# A nanobody against a gammaproteobacterial metal-binding protein

## The target and its site

The target was a metal-binding protein from Gammaproteobacteria, and its sequence may represent a single domain.

Target sequence: MESVHGHNVLNLVKEQESALTRDALLVAISEQFGDTARYHTCSARDLTAEELIDQFVEKGKLVEAEGSIQYKGCNCHCH

The site was mostly helical, with hydrophobic side chains lying among polar and acidic ones. The binder was a nanobody (VHH) of 126 residues.

Starting design: QVQLQESGGGLVQAGGSLRLSCAASGNTSSILRTGWYRQAPGKERELVASIFVLNITTYADSVKGRFTISRDNAKNTVYLQMNSLKPEDTAVYYCAASTLAFLAREAGREELYDYWGQGTQVTVSS

Predicted structure:
Amino acid sequence: MESVHGHNVLNLVKEQESALTRDALLVAISEQFGDTARYHTCSARDLTAEELIDQFVEKGKLVEAEGSIQYKGCNCHCH
Amino acid sequence: QVQLQESGGGLVQAGGSLRLSCAASGNTSSILRTGWYRQAPGKERELVASIFVLNITTYADSVKGRFTISRDNAKNTVYLQMNSLKPEDTAVYYCAASTLAFLAREAGREELYDYWGQGTQVTVSS
């Protein structure tokens, strides 16, 4: 099974436009890509969906506040 | 504290089209999934289509390729476009909304939907 590039997840969240709880986002990612999918970015590989979200929040691509996650945008230094 | 109101039902000849609307009011930001159900006379109510966050959609096998569910967030409205209608599509169509997150395989479980419209009749004549 091929690894899913994290930009696929970011694009889905971007189109949502409104905040989602972490649980709702994880259910939606699992529905879209499958329960056993693995994810990668330019700087990381073999991530679970939860680890991918954690990295996006850490890097400022998603904002997690008050029980919700929202698309923030790319502050990319990905080569 | 969500209210749902269906519209767009009516009488149509077989092969025709209708678009149903489900307008939501109240605390609409809490809605995670909206579904269309239908109930024909003497039959159990069944899920026709649902739309979840991230525009994830599901359809009953009997309507795939003919029906399309969509959402207009600016209007807080979910649509069901019904094409190539058949007499067996005759039913009362209900809009339902849930504030819970669950996978599509659970979307037909009526107990997961907290809010229901009053229904709109669709009648397809041969």

Both chains are numbered sequentially, without an antibody numbering scheme. All structures here were computed rather than measured, so every effect on binding should be read as a prediction.

The target's helices contributed Leu12, Glu15, Gln16, Asp23, Ala24, Val27, Ala28, Ser30, Glu31 and Gln32, and its loops added Glu17, Leu20 and Asp35. The starting nanobody met this surface through Leu32 in CDR1, Phe52, Val53, Leu54 and Ile56 in CDR2, and Ala101, Leu103 and Ala104 in CDR3. Each candidate was made from the best design so far, the current lead, and compared with it. All mutations were in the binder.

## CDR1 and CDR3 along the target helix

For the first candidate, L32V/L103M, the predicted direction of binding was upward. In CDR1, the smaller Val32 kept leucine's contact with target Ala24. In CDR3, Met103 still lay against target Val27 and Glu31 and also reached Ser30, while binder Val53 picked up Ala24. Flexible methionine may have followed the helix surface more closely, but neither mutation was tested apart from the other here. Both were carried forward.

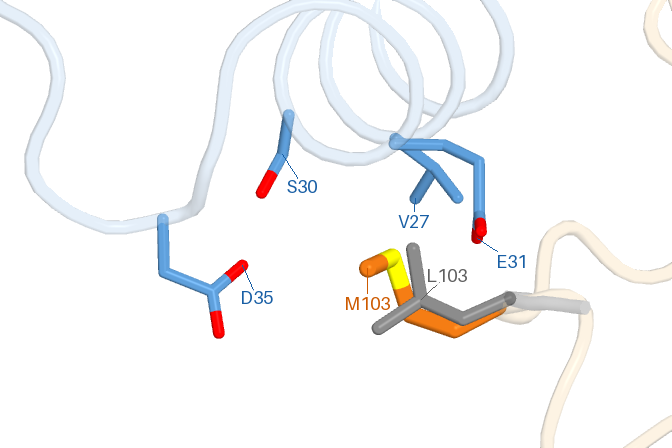
L103M beside target Val27, Ser30, Glu31 and Asp35, with the old side chain gray, the new one orange and target residues blue. Here and below, any dashes link polar atoms that lie close in one sampled model; only those that persist from model to model count as bonds in the text.

Against the target, the A104S form was predicted to perform better than the current lead. Ala104 in CDR3 had bonded to target Glu31 through its backbone alone. Serine kept that hydrogen bond and added one from its hydroxyl, a natural partner for a carboxylate, while binder Ala101 gained contact with target Asp23. The added bond plausibly helped in this setting, and Ser104 joined the lead.

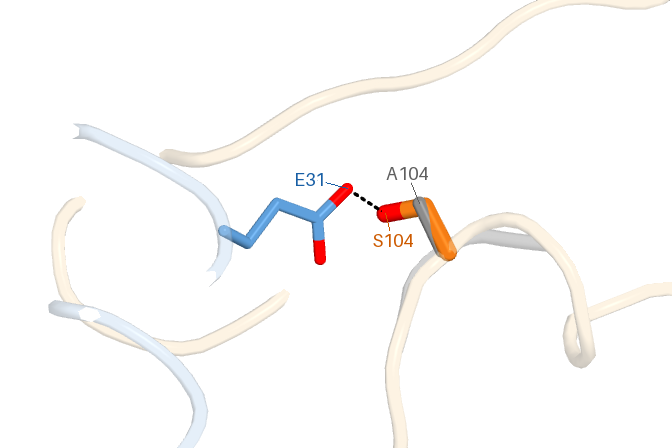
A104S beside target Glu31.

## CDR2 and the region around target Glu31

V53L/I56Q, applied to CDR2, yielded a much looser binder in the model. Leu53 retained valine's contacts with target Leu20 and Ala24 and added Ala28. Ile56 had rested on Ala28 and Glu31, whereas glutamine kept the Glu31 contact and hydrogen-bonded to Gln32 and the Ala28 backbone. Binder Ala101 lost Asp23, but the contacts did not readily explain so large a decline.

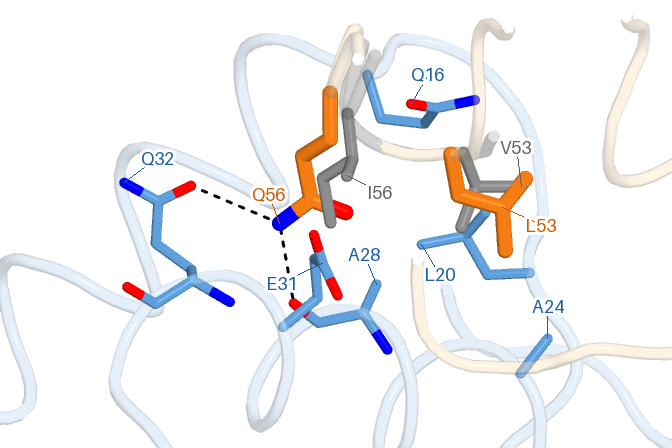
V53L/I56Q with target Gln16, Leu20, Ala24, Ala28, Glu31 and Gln32.

L54K/I56Q was expected to weaken binding severely. In the current lead, Leu54 touched target Leu12 and Ala28 and made a backbone hydrogen bond to Gln16, with Ile56 also covering Ala28. Once both hydrophobic side chains became polar, the nanobody could not be placed reliably. Lost nonpolar cover was a possible cause, though the pair did not reveal which mutation mattered.

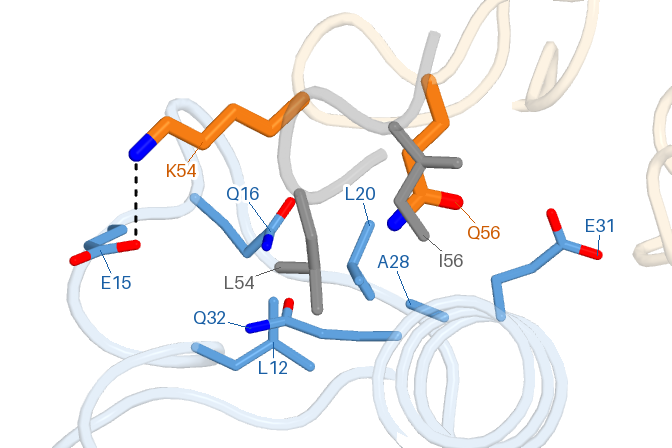
L54K/I56Q among target Leu12, Gln16, Leu20, Ala28 and Glu31.

With L54W/S104Y, predicted binding moved downward. Trp54 spread over target Leu12, Leu25, Ala28, Ile29 and Gln32, and a hydrogen bond to the Leu12 backbone replaced the one to Gln16. Tyr104 kept its backbone bond to Glu31 but leaned on that residue where serine's hydroxyl had bonded. Binder Val53 shifted from Ala24 to Ala28, and Met103 lost Val27. The large rings may have gained surface at the expense of their neighbors' fit.

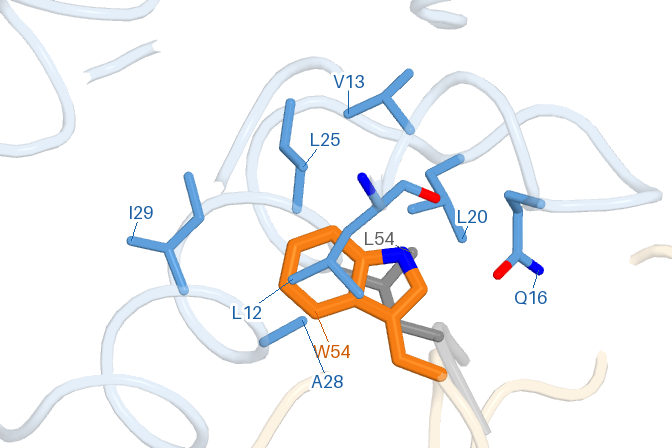
L54W near target Leu12, Gln16, Leu25, Ala28 and Ile29.

The I56Q form, tested alone, was predicted to perform far worse than the current lead. Without isoleucine against target Ala28 and Glu31, no dependable binding arrangement emerged. This version of the binder apparently relied on Ile56, and the mutation could by itself have accounted for both earlier declines in which it took part.

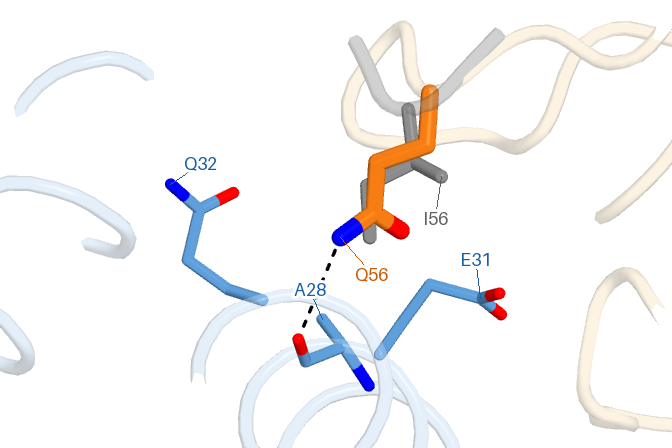
I56Q near target Ala28, Glu31 and Gln32.

Introducing S104L/R105S into CDR3 also yielded a far looser predicted binder. Leucine removed the hydroxyl that had bonded to target Glu31, while Arg105 had held no lasting contact. The position of the resulting nanobody was uncertain. Extra bulk at 104 or the loss of a positive charge near an acidic surface could have been responsible.

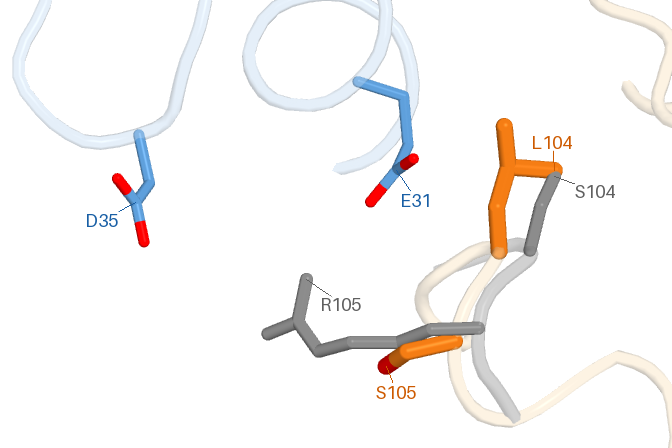
S104L/R105S near target Glu31 and Asp35.

## The acidic edges at target Glu17 and Asp35

V53L/L54K was expected to improve binding. Residue 53 exchanged target Ala24 for Gln16 while staying on Leu20. Lys54 gave up leucine's contacts with Leu12 and Ala28, kept the backbone bond to Gln16, lay along that residue and formed a salt bridge with Glu17. Binder Asn55 gained a hydrogen bond to Gln16, although Met103 lost Val27.

Lysine's hydrocarbon stem and charged tip seemed well suited to this polar edge, but the gain belonged to the pair. Each mutation had earlier fared poorly alongside I56Q, and both now entered the lead.

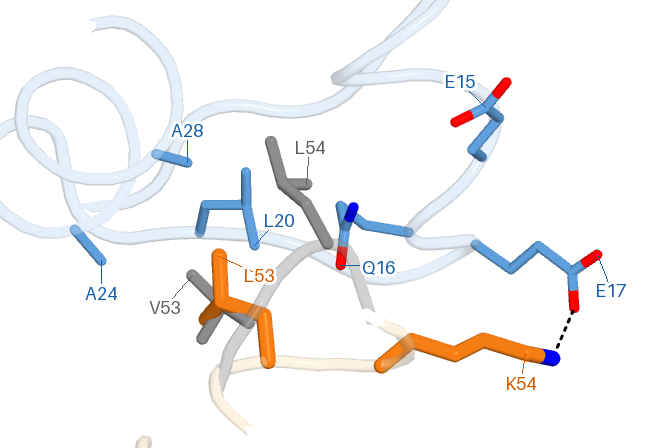
V53L/L54K with target Glu15, Gln16, Glu17 and Leu20, the old binder laid onto the new pose.

For R105K, the model showed essentially no change in binding. In the current lead, Arg105 of CDR3 formed a salt bridge with target Asp35. Lysine kept the charge but found no steady partner, suggesting that this particular bridge contributed little. Arginine was retained.

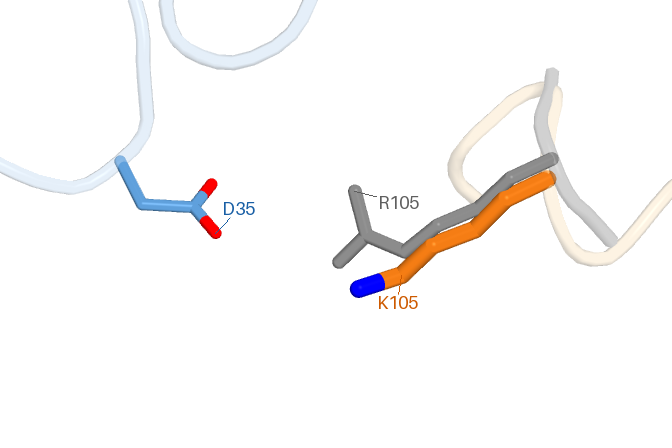
R105K near target Asp35.

## The hydrophobic center and its polar rim

Against the target, the F52H form was predicted to fall far below the current lead. Phe52 in CDR2 had covered target Ala24, Val27 and Ala28, a nonpolar patch on the helix face. Histidine left the complex without a trustworthy pose. Its smaller, more polar ring was probably a poor match for side chains that offer no hydrogen bonds.

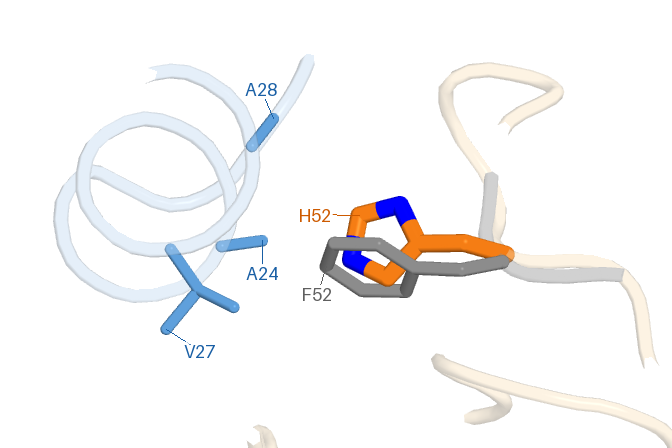
F52H near target Ala24, Val27 and Ala28, the variant laid onto the earlier design's pose.

L53T/N55E gave a much looser binder in the model. The shorter Thr53 kept target Leu20 but no longer reached Gln16. Glu55 lost asparagine's hydrogen bond to Gln16, and the backbone bond from binder Lys54 disappeared as well. CDR2 thus appeared to have lost much of its hold on that glutamine.

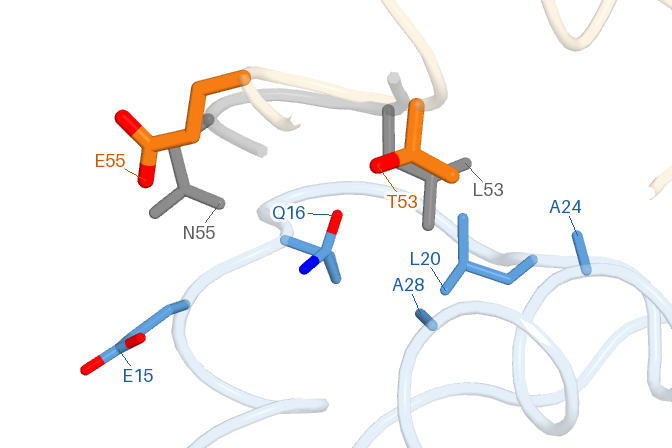
L53T/N55E with target Glu15, Gln16 and Leu20.

L53Q/A101R was expected to weaken binding sharply. Leu53 had lain against target Gln16 and Leu20, and Ala101 of CDR3 against Ala24 and Val27. The candidate could not be positioned with confidence. Both mutations put polar groups where nonpolar ones had fitted, and arginine added considerable bulk, so either might have been disruptive.

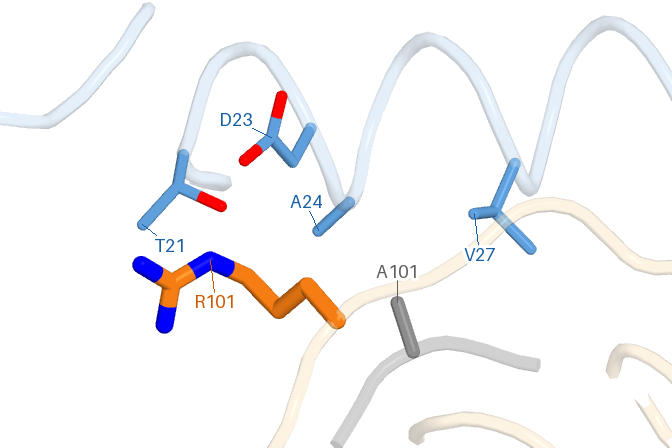
A101R near target Thr21, Asp23, Ala24 and Val27.

The predicted direction for F52S/A101V was steeply downward. Serine removed the ring covering target Ala24, Val27 and Ala28, while valine enlarged its partner on Ala24 and Val27. Again no reliable pose was found. Given the histidine result, losing Phe52 may have been enough, which left the tolerance for Val101 unknown.

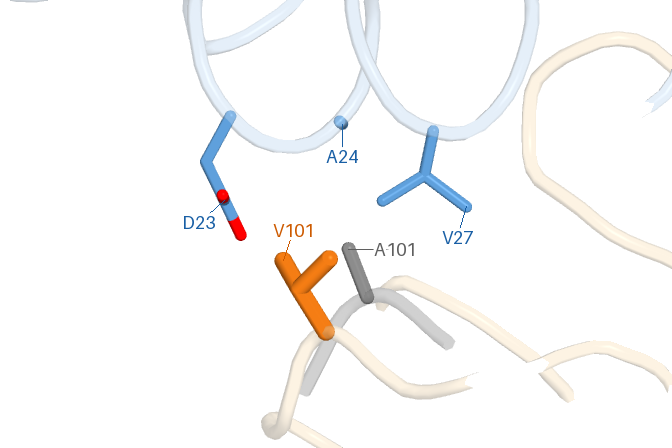
A101V near target Asp23, Ala24 and Val27, the variant laid onto the earlier design's pose.

The R105P form was predicted to perform worse than the current lead. Proline lost the salt bridge to target Asp35 and made no lasting contact of its own. Since lysine had lost that bridge without penalty, the likelier causes were the missing positive charge or proline's restriction of the CDR3 backbone.

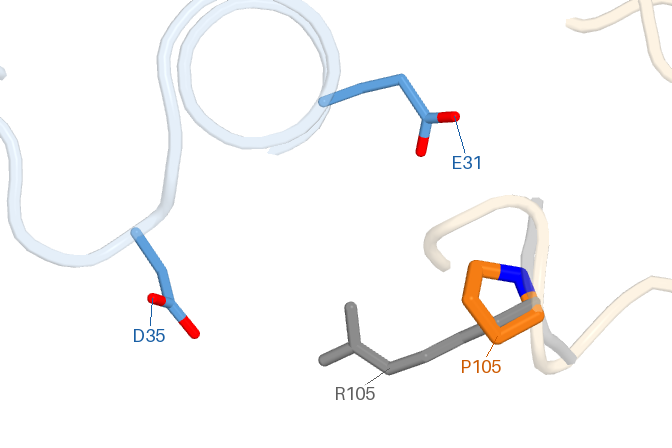
R105P near target Glu31 and Asp35.

N55E, applied alone, yielded a looser predicted binder. It removed the hydrogen bond from binder Asn55 to target Gln16 and placed a carboxylate close to target Glu15, where repulsion would be expected. The decline was smaller than with L53T/N55E, suggesting that Thr53 had carried a cost of its own.

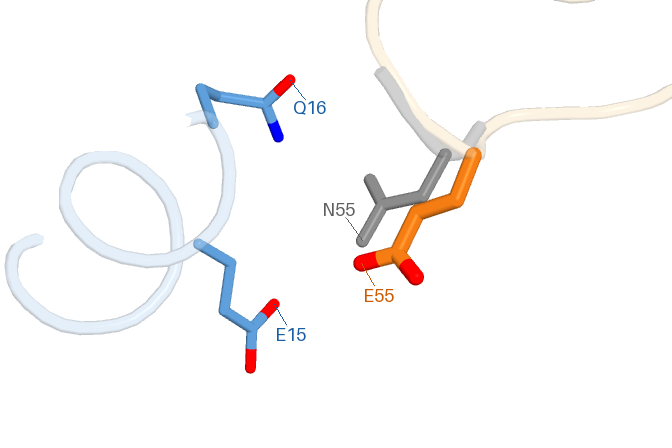
N55E beside target Glu15 and Gln16.

L53V/F102L was expected to weaken binding greatly. Like threonine, Val53 kept target Leu20 and lost Gln16. Residue 102 in CDR3 only grazed target Val27, whether as phenylalanine or leucine. Valine had served at 53 in earlier leads, so the longer leucine may have become important once Lys54 was present. An effect of F102L on loop shape could not be excluded.

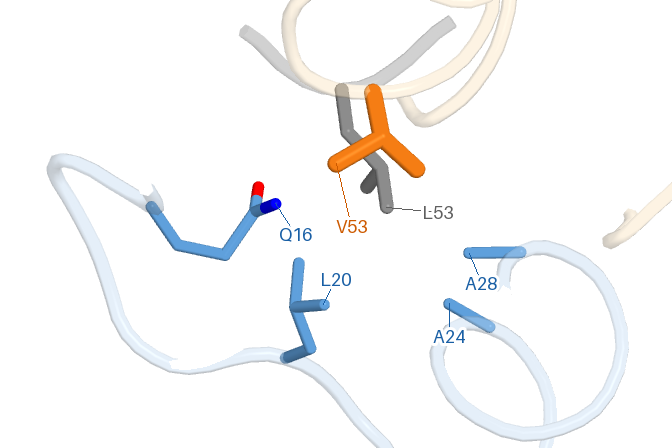
L53V with target Gln16, Leu20, Ala24 and Ala28.

## The helix face from target Val27 to Glu31

With I56Q/S104A, predicted binding moved upward. Gln56 preserved isoleucine's contacts with target Ala28 and Glu31 and added a hydrogen bond to the Ala28 backbone. Ala104 gave up the hydroxyl bond to Glu31 but kept the backbone bond. Both mutations were carried forward, returning 104 to its starting residue.

I56Q had previously been very unfavorable, even alone. The Leu53/Lys54 pair may have repositioned CDR2 so that glutamine could both pack and bond, although the accompanying S104A prevented assigning the gain to glutamine alone.

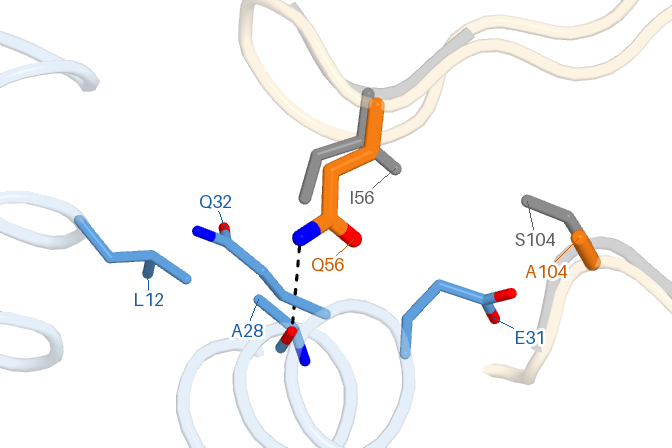
I56Q/S104A with target Leu12, Ala28, Glu31 and Gln32.

Against the target, the M103L form was predicted to perform on a par with the current lead. Leucine kept methionine's contacts with target Ser30 and Glu31 and added Val27, with no evident benefit. Either hydrophobic side chain seemed adequate here, and Met103 stayed.

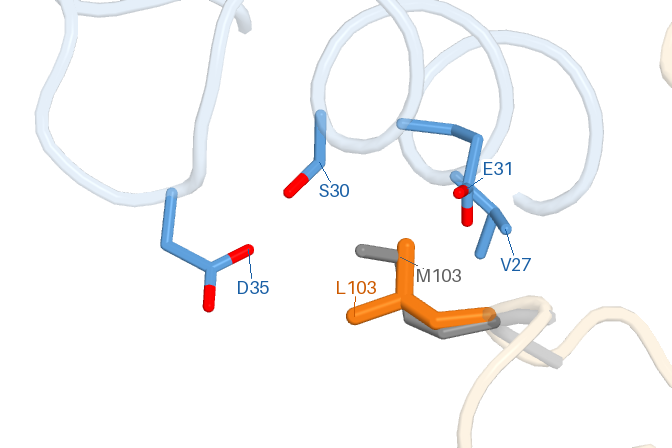
M103L beside target Val27, Ser30, Glu31 and Asp35.

## The complete interface

The best design overall was the I56Q/S104A candidate, which differed from the start by L32V/V53L/L54K/I56Q/L103M. It was predicted to bind far better than the starting nanobody, and its interface was modeled with confidence.

Final design: QVQLQESGGGLVQAGGSLRLSCAASGNTSSIVRTGWYRQAPGKERELVASIFLKNQTTYADSVKGRFTISRDNAKNTVYLQMNSLKPEDTAVYYCAASTLAFMAREAGREELYDYWGQGTQVTVSS

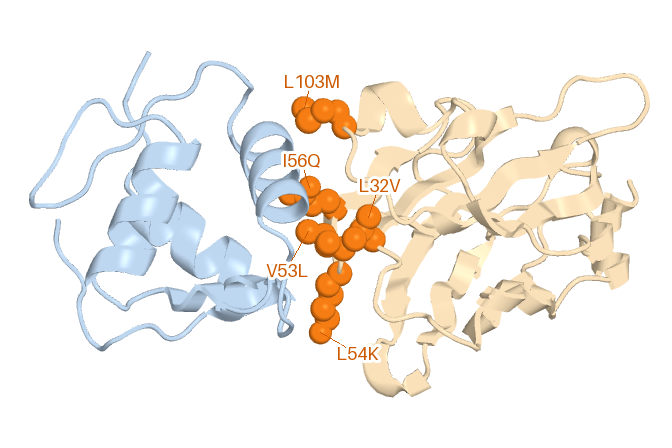
The whole final complex, with the target pale blue, the binder pale orange and the side chains that differ from the start as orange spheres.

The predictions favored nonpolar cover for the target's Ala24, Val27 and Ala28, supplied by binder Phe52 with the small Ala101 alongside. At the polar edge, they favored Leu53 reaching target Gln16 and Leu20, Lys54 pairing with Glu17, and a neutral Asn55 bonding to Gln16. Gln56 suited target Ala28 and Glu31 only in the design that also had Leu53, Lys54 and Ala104, with isoleucine preferred in the earlier setting.

In CDR3, the models favored methionine or leucine at 103 and a small residue at 104, whose backbone bonded to target Glu31. Arginine and lysine served equally at 105. The changes to avoid were a smaller, polar residue at 52, an acid at 55 near target Glu15 and proline at 105. Shortening residue 53 beside Lys54 and adding bulk at 54, 101 or 104 also looked unfavorable, although these were tested only in combination with other mutations.